Student: The target is a thiol reductase thioredoxin from Bacillaceae: MNEWTREKLLEEIEGEETLSVVYFYTPMCGTCGLASKMLNITKELFPNLVFGQIDVNYARELALKWEIESVPCVIVFYKGKLLEKKYALQSVEHLYHWFNELQSKIN

The starting binder is a nanobody: EVQLVESGGGLVQAGGSLRLSCAASGFTVSSAIFYWYRQAPGKEREWVAAIDIDGSTDYADSVKGRFTISRDNSKNTVYLQMNSLKPEDTAVYYCNVLLRTPSGAAKWYWGQGTQVTVSS

Backbone model:
Amino acid sequence: MNEWTREKLLEEIEGEETLSVVYFYTPMCGTCGLASKMLNITKELFPNLVFGQIDVNYARELALKWEIESVPCVIVFYKGKLLEKKYALQSVEHLYHWFNELQSKIN
Amino acid sequence: EVQLVESGGGLVQAGGSLRLSCAASGFTVSSAIFYWYRQAPGKEREWVAAIDIDGSTDYADSVKGRFTISRDNSKNTVYLQMNSLKPEDTAVYYCNVLLRTPSGAAKWYWGQGTQVTVSS
């Protein structure tokens, strides 16, 4: 996944054609490495979605705005609006079904 | 149990100084990232300052050169030294900490806040 600045993140979530999947992490997070690996695998199954990641220390006020209570955290945006937020990613299979469900909601 | 208790707020005239304290319990302050946030009446809560585990600091542009975040490991306490205070610094100030949980995630915890009022 591409590493985003705060500015790039705000630009990408305004996209009107598809879902934007944003992965929030911090270097001190012990489970964020596994979450990143699962998302990178799942990303290859959804070439039509936008994926990016950001260290929450570069997005402190956005983390407050979106009520991010812990990391790892994944937020899916559609047309600049928070659609869903998850902390427990569990597996690639769960992510696959989750993103499919979300795509069906916007069609 | 993680607890944060802010103190040191009060009423001060413009140009004055205050030092806020955040006393931590349930963890060691040297192992965590600390933040100060503030919320003025009718406004959204905003970030003010941060101190990382390695002791490096960062500040919002509105407070740079006036505010200093610091940590005293012997007292398990984080401070915000506020100098050259302005009426627009009037807010409730919140201490906030990012800690690694036993499961390996990282989670934010908040204090209850302390009021700072700067009169003209």

Where do they meet?

Tutor: The site combines target loops, including Met28 to Gly30 and Ile68 to Pro72, with helical residues such as Arg60, Glu61 and Leu64. The binder's CDR3 runs along the loops, while its framework covers Glu61 and Leu64. Numbering is sequential along each chain, with no antibody scheme. All structures and binding effects here come from computation, not measurement. Each round tests one substitution against the template, the best design so far.

Student: Is histidine in place of the binder's Gly104 bad news for binding?

Tutor: Yes, it's predicted to be bad news. This CDR3 glycine makes backbone hydrogen bonds with the target's Gly30 and Thr31. Histidine keeps them and adds packing against Gly30, while the binder's Trp47 stops packing on the target's Glu61. Perhaps the loop needs glycine's flexibility here. The template stays.

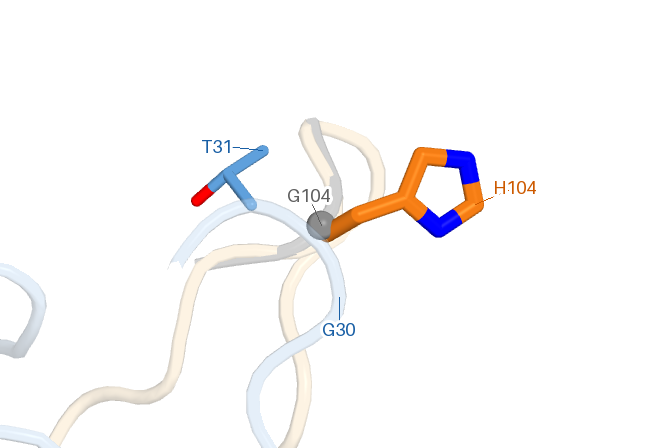
Histidine in place of Gly104 near the target's Gly30 and Thr31, with the old side chain gray, the new one orange and target residues blue. Dashes in these pictures mark polar contacts in a single prediction; a bond that most other predictions lack is treated as absent in the text.

Student: What's the likely effect of proline in place of the binder's Leu98?

Tutor: Likely a large loss in binding. Leucine, in CDR3, rests against the target's Met28, a good hydrophobic match. With proline, no reliable complex emerges. Its ring may restrict the backbone while failing to fill leucine's space.

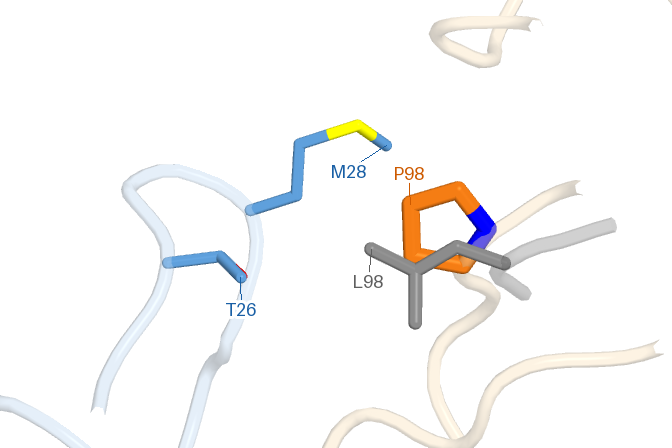
Proline in place of Leu98, with the target's Thr26 and Met28.

Student: Could you give me your verdict on serine in place of the binder's Gly104: a help, a hindrance or neither?

Tutor: A hindrance, by prediction. Like histidine, serine preserves the backbone bonds to the target's Gly30 and Thr31 and presses against Gly30. Serine is small, so bulk alone seems an incomplete explanation.

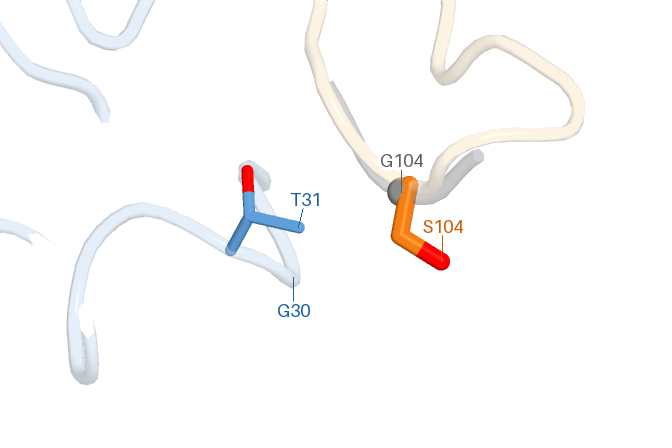
Serine in place of Gly104, with the target's Gly30 and Thr31.

Student: Explain how glutamine in place of the binder's Arg100 changes binding.

Tutor: It leaves predicted binding about as is. Both side chains only graze the target's Met28 and Gly30, so this CDR3 charge appears dispensable. Elsewhere, the binder's Trp108 picks up the target's Ile68, and its Trp47 lets go of Glu61. Glutamine isn't carried forward.

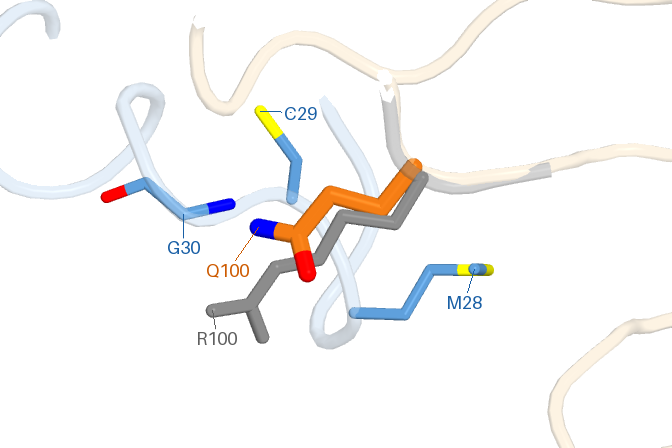
Glutamine in place of Arg100, with the target's Met28, Cys29 and Gly30.

Student: Is binding worse or better with alanine in place of the binder's Gly104?

Tutor: Worse, in the model. The backbone bonds to the target's Gly30 and Thr31 survive and the methyl group meets Gly30, though the binder's Trp47 loses its backbone hydrogen bond to the target's Glu61. Glycine can adopt backbone angles that strain other residues, which may be why even a methyl is costly.

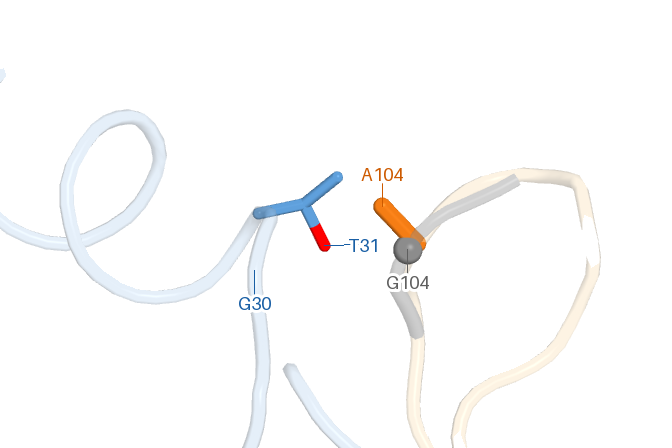
Alanine in place of Gly104, with the target's Gly30 and Thr31.

Student: What does proline in place of the binder's Ala105 do to binding?

Tutor: It sharply weakens predicted binding. Alanine only brushes the target's Cys29, Thr31, Val71 and Pro72, yet proline leaves no trustworthy binding arrangement. The position lies between Gly104 and Ala106, both hydrogen-bonded to the target's backbone, so a rigid ring might pull them out of line.

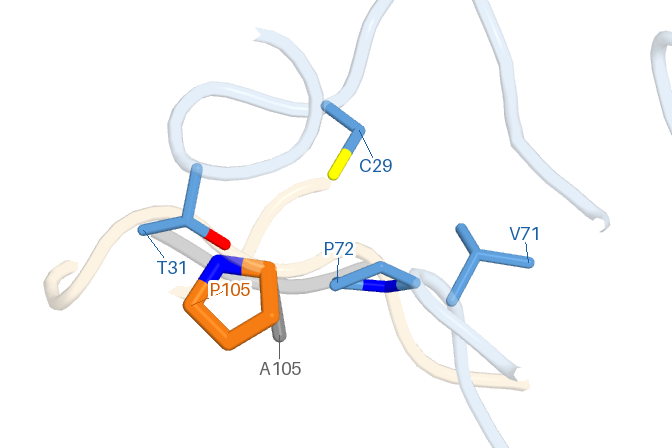
Proline in place of Ala105, with the target's Cys29, Thr31, Val71 and Pro72.

Student: May I ask whether asparagine in place of the binder's Arg100 is bad news?

Tutor: No, it's predicted to be neither good nor bad. Asparagine turns a glancing contact into a hydrogen bond with the backbone of the target's Met28, while the binder's Trp47 loses its packing on the target's Glu61. The new bond may merely replace one with water. The template keeps arginine.

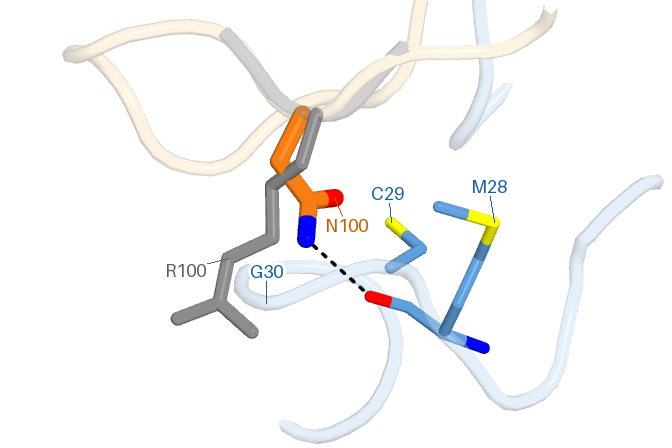
Asparagine in place of Arg100, with the target's Met28, Cys29 and Gly30.

Student: What's the likely effect of arginine in place of the binder's Ala106?

Tutor: Likely a steep loss. This CDR3 alanine nestles against the target's Cys29 and makes a backbone hydrogen bond with Val71. With arginine, the binder can't be placed with confidence. A long, charged side chain probably has no room between those target loops.

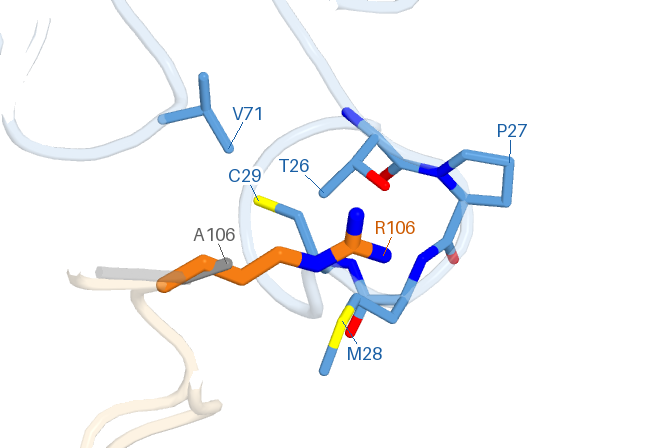
Arginine in place of Ala106, with the variant laid onto the template's pose beside the target's Thr26, Pro27, Met28, Cys29 and Val71.

Student: And your verdict on tyrosine in place of the binder's Ala106?

Tutor: A major hindrance, the prediction says. Where alanine fits against the target's Cys29 and bonds to Val71, tyrosine gives no credible pose. It is uncharged, which points to size as the problem it shares with arginine.

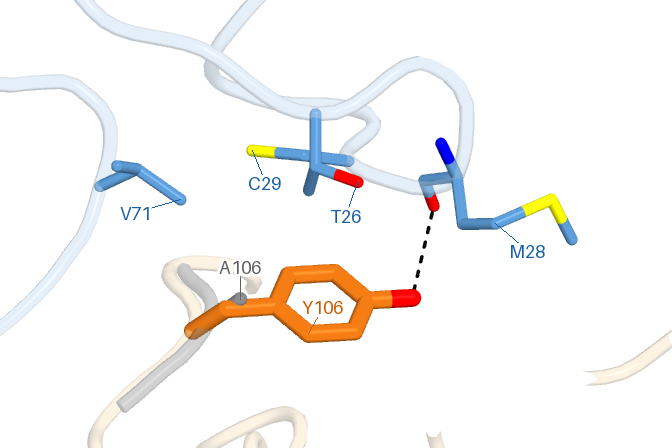
Tyrosine in place of Ala106, with the target's Thr26, Met28, Cys29 and Val71.

Student: Briefly, how does tyrosine in place of the binder's Leu98 change binding?

Tutor: It badly erodes predicted binding. Leucine's contact with the target's Met28 gives way to an uncertain complex. Since proline also fares poorly, the spot seems to favor leucine's shape, and a long, flat ring with a hydroxyl may not fit.

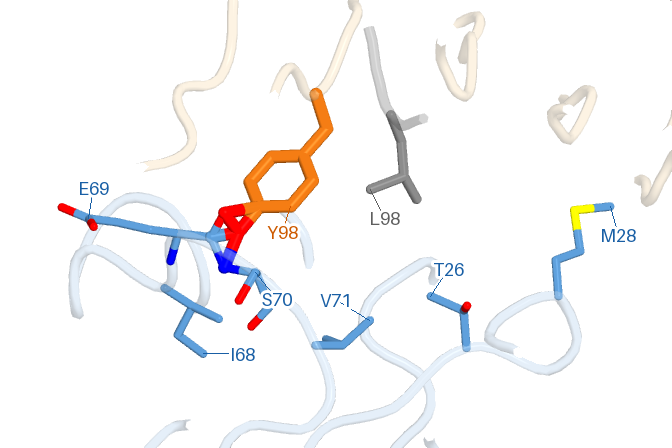
Tyrosine in place of Leu98, with the target's Thr26, Met28 and Ile68 to Val71.

Student: Is binding worse or better with tryptophan in place of the binder's Leu99?

Tutor: Worse, as computed. This CDR3 leucine hardly reaches the target's Met28, whereas tryptophan packs against it. Meanwhile the target's Glu61 loses its contacts with the binder's Trp47 and its like-charge proximity to the binder's Glu46. The large ring may nudge the binder out of position.

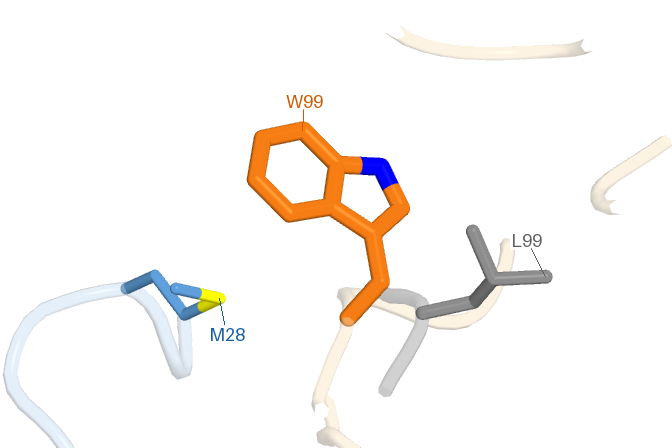
Tryptophan in place of Leu99, with the target's Met28.

Student: What does arginine in place of the binder's Tyr35 do to binding?

Tutor: It weakens predicted binding. This CDR1 tyrosine hydrogen-bonds to the target's Asn57 and lies against Arg60. Arginine does both too, but brings a positive charge next to Arg60, and repulsion is a plausible cause. The binder's Glu46 and Trp47 also draw away from the target's Glu61.

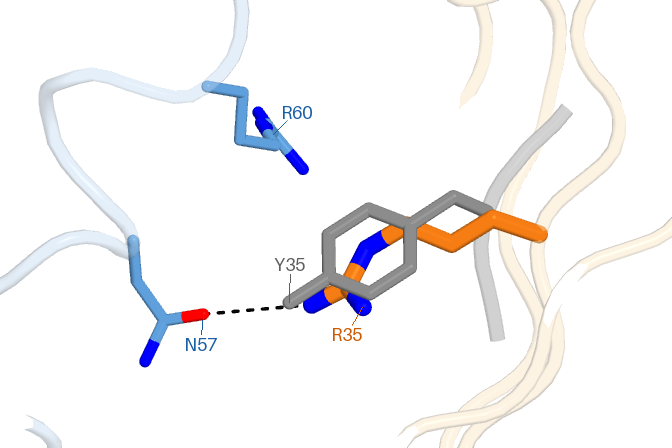
Arginine in place of Tyr35, with the target's Asn57 and Arg60.

Student: Is histidine in place of the binder's Ser103 bad news?

Tutor: Yes, the prediction is for weaker binding. At this CDR3 position, both residues just skim the target's Thr31. The binder's Trp108 gains the target's Ile68 and its Trp47 stops packing on Glu61, but those shifts also occur with glutamine at 100, a neutral substitution. The contacts don't explain this loss.

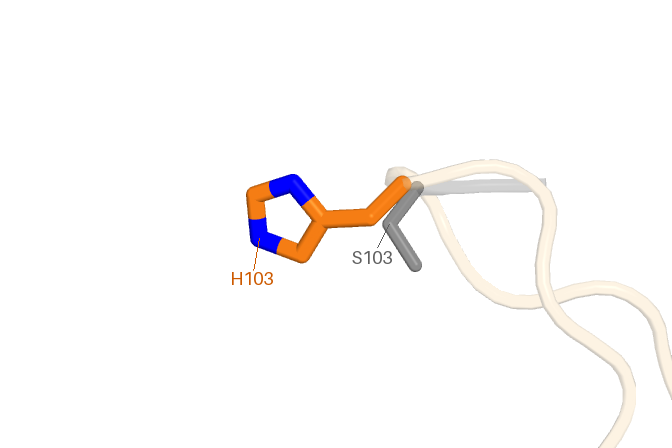
Histidine in place of Ser103, with no target residue close enough to be drawn.

Student: What's the likely effect of leucine in place of the binder's Ala106?

Tutor: Likely a heavy loss. Alanine's fit against the target's Cys29 and Val71 is replaced by no dependable pose at all. Leucine is nonpolar like alanine, so this strengthens the inference that space is tight.

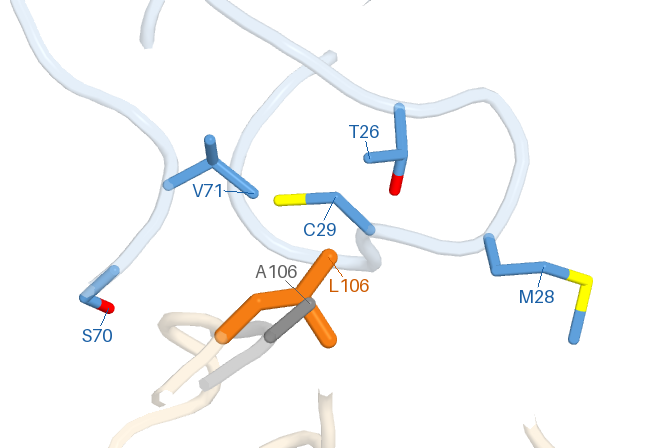
Leucine in place of Ala106, with the target's Thr26, Met28, Cys29, Ser70 and Val71.

Student: Is isoleucine in place of the binder's Gly104 a help, a hindrance or neither?

Tutor: A severe hindrance, in the model. Histidine, serine and alanine retain glycine's backbone bonds to the target's Gly30 and Thr31, but isoleucine yields no convincing complex. It branches right next to the backbone, which could be especially awkward where glycine is preferred.

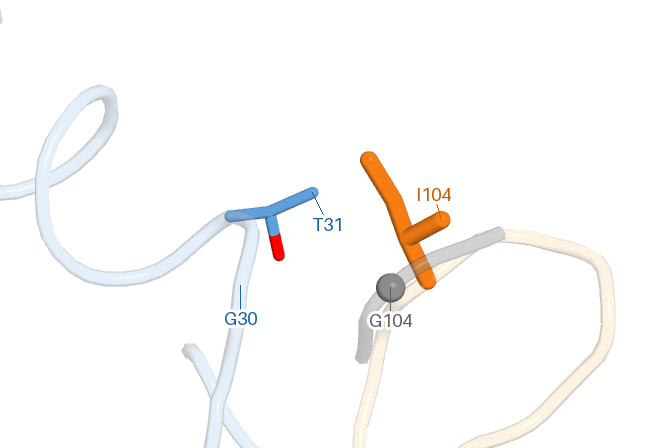
Isoleucine in place of Gly104, with the target's Gly30 and Thr31.

Student: How does glycine in place of the binder's Ala106 change binding?

Tutor: It erodes predicted binding, though less than the larger residues do. The backbone bond to the target's Val71 remains, but packing on Cys29 disappears, as does that of the binder's Trp47 on the target's Glu61. A methyl group seems to be just what this space holds. The template is still the starting design.

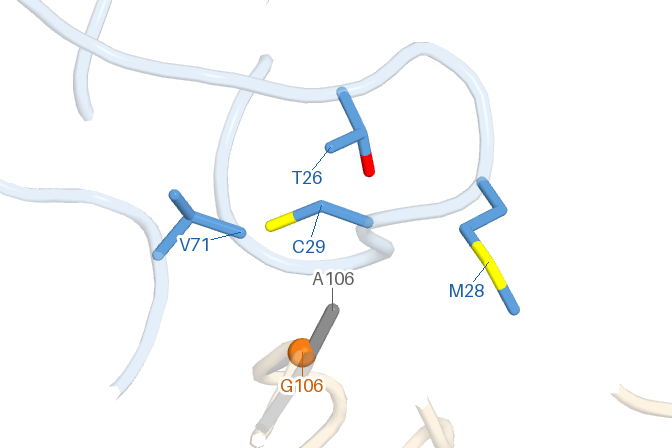
Glycine in place of Ala106, with the target's Thr26, Met28, Cys29 and Val71.

Student: Is binding worse or better with alanine in place of the binder's Leu99?

Tutor: Better, by prediction. Like leucine, alanine has only a faint contact with the target's Met28. The binder's Trp108 gains the target's Ile68, its Glu46 moves off the similarly charged Glu61, and its Trp47 loses the backbone bond to Glu61. These shifts also appear in weaker variants, so they don't settle the cause. Given tryptophan's result, less bulk here may let CDR3 settle more comfortably. This design becomes the template.

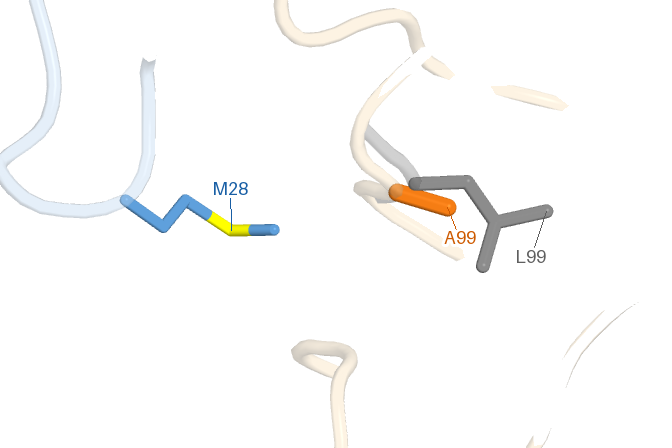
Alanine in place of Leu99, with the target's Met28.

Student: What does phenylalanine in place of the binder's Trp108 do to binding?

Tutor: It greatly strengthens predicted binding over the template with Ala99. This CDR3 tryptophan spreads across the target's Val56 and Ile68 to Val71. Phenylalanine packs only against Val56 and Glu69, keeping the backbone bond to Glu69. Elsewhere, the binder's Ile33 now meets the target's Asn57, and its Ala106 reaches Met28. The smaller ring may let the binder sit more snugly. This substitution is carried forward too.

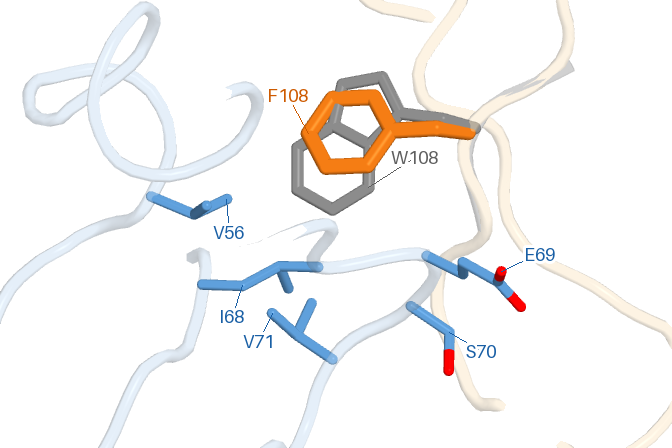
Phenylalanine in place of Trp108, with the target's Val56 and Ile68 to Val71.

Student: Which design comes out best overall?

Tutor: The one with alanine in place of Leu99 and phenylalanine in place of Trp108. It has a confidently modelled interface and is predicted to bind far better than the start. Its sequence is: EVQLVESGGGLVQAGGSLRLSCAASGFTVSSAIFYWYRQAPGKEREWVAAIDIDGSTDYADSVKGRFTISRDNSKNTVYLQMNSLKPEDTAVYYCNVLARTPSGAAKFYWGQGTQVTVSS

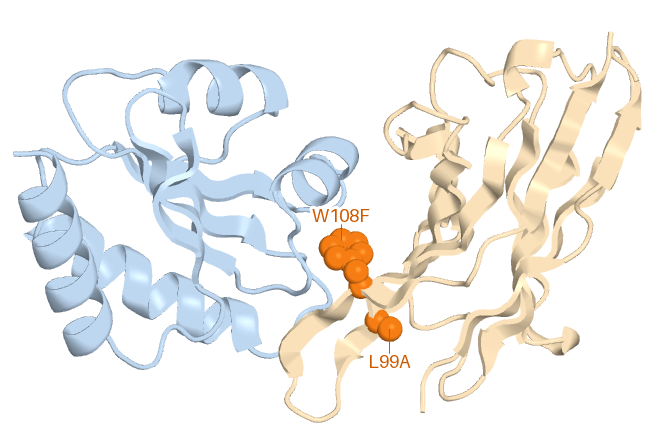
The whole final complex, with the target pale blue, the binder pale orange and the side chains that differ from the start as orange spheres.

Student: So what does this target want from a binder?

Tutor: The predictions favor a CDR3 whose backbone pairs with the target's loops: binder position 104 with Gly30 and Thr31, 106 with Val71, and 108 with Glu69. They favor glycine at 104, alanine at 106 beside the target's Cys29, and phenylalanine over tryptophan at 108. Near the target's Met28, they prefer leucine at 98 and a small side chain at 99, while position 100 accepts the polar replacements tried.

The binder's Tyr35 offers a hydrogen bond and an uncharged ring to the target's Asn57 and Arg60. Other supports go untested: the binder's Asp58 forms a salt bridge with Arg60, its Trp47 lies on Arg60 and Glu61, and its Tyr37, Arg45 and Trp110 cover Leu64.

The predictions argue against proline at 98 or 105, tyrosine at 98, tryptophan at 99, histidine at 103, a side chain at 104, bulk at 106, and arginine at 35 facing the target's Arg60. Here, a close fit appears to matter more than added contact.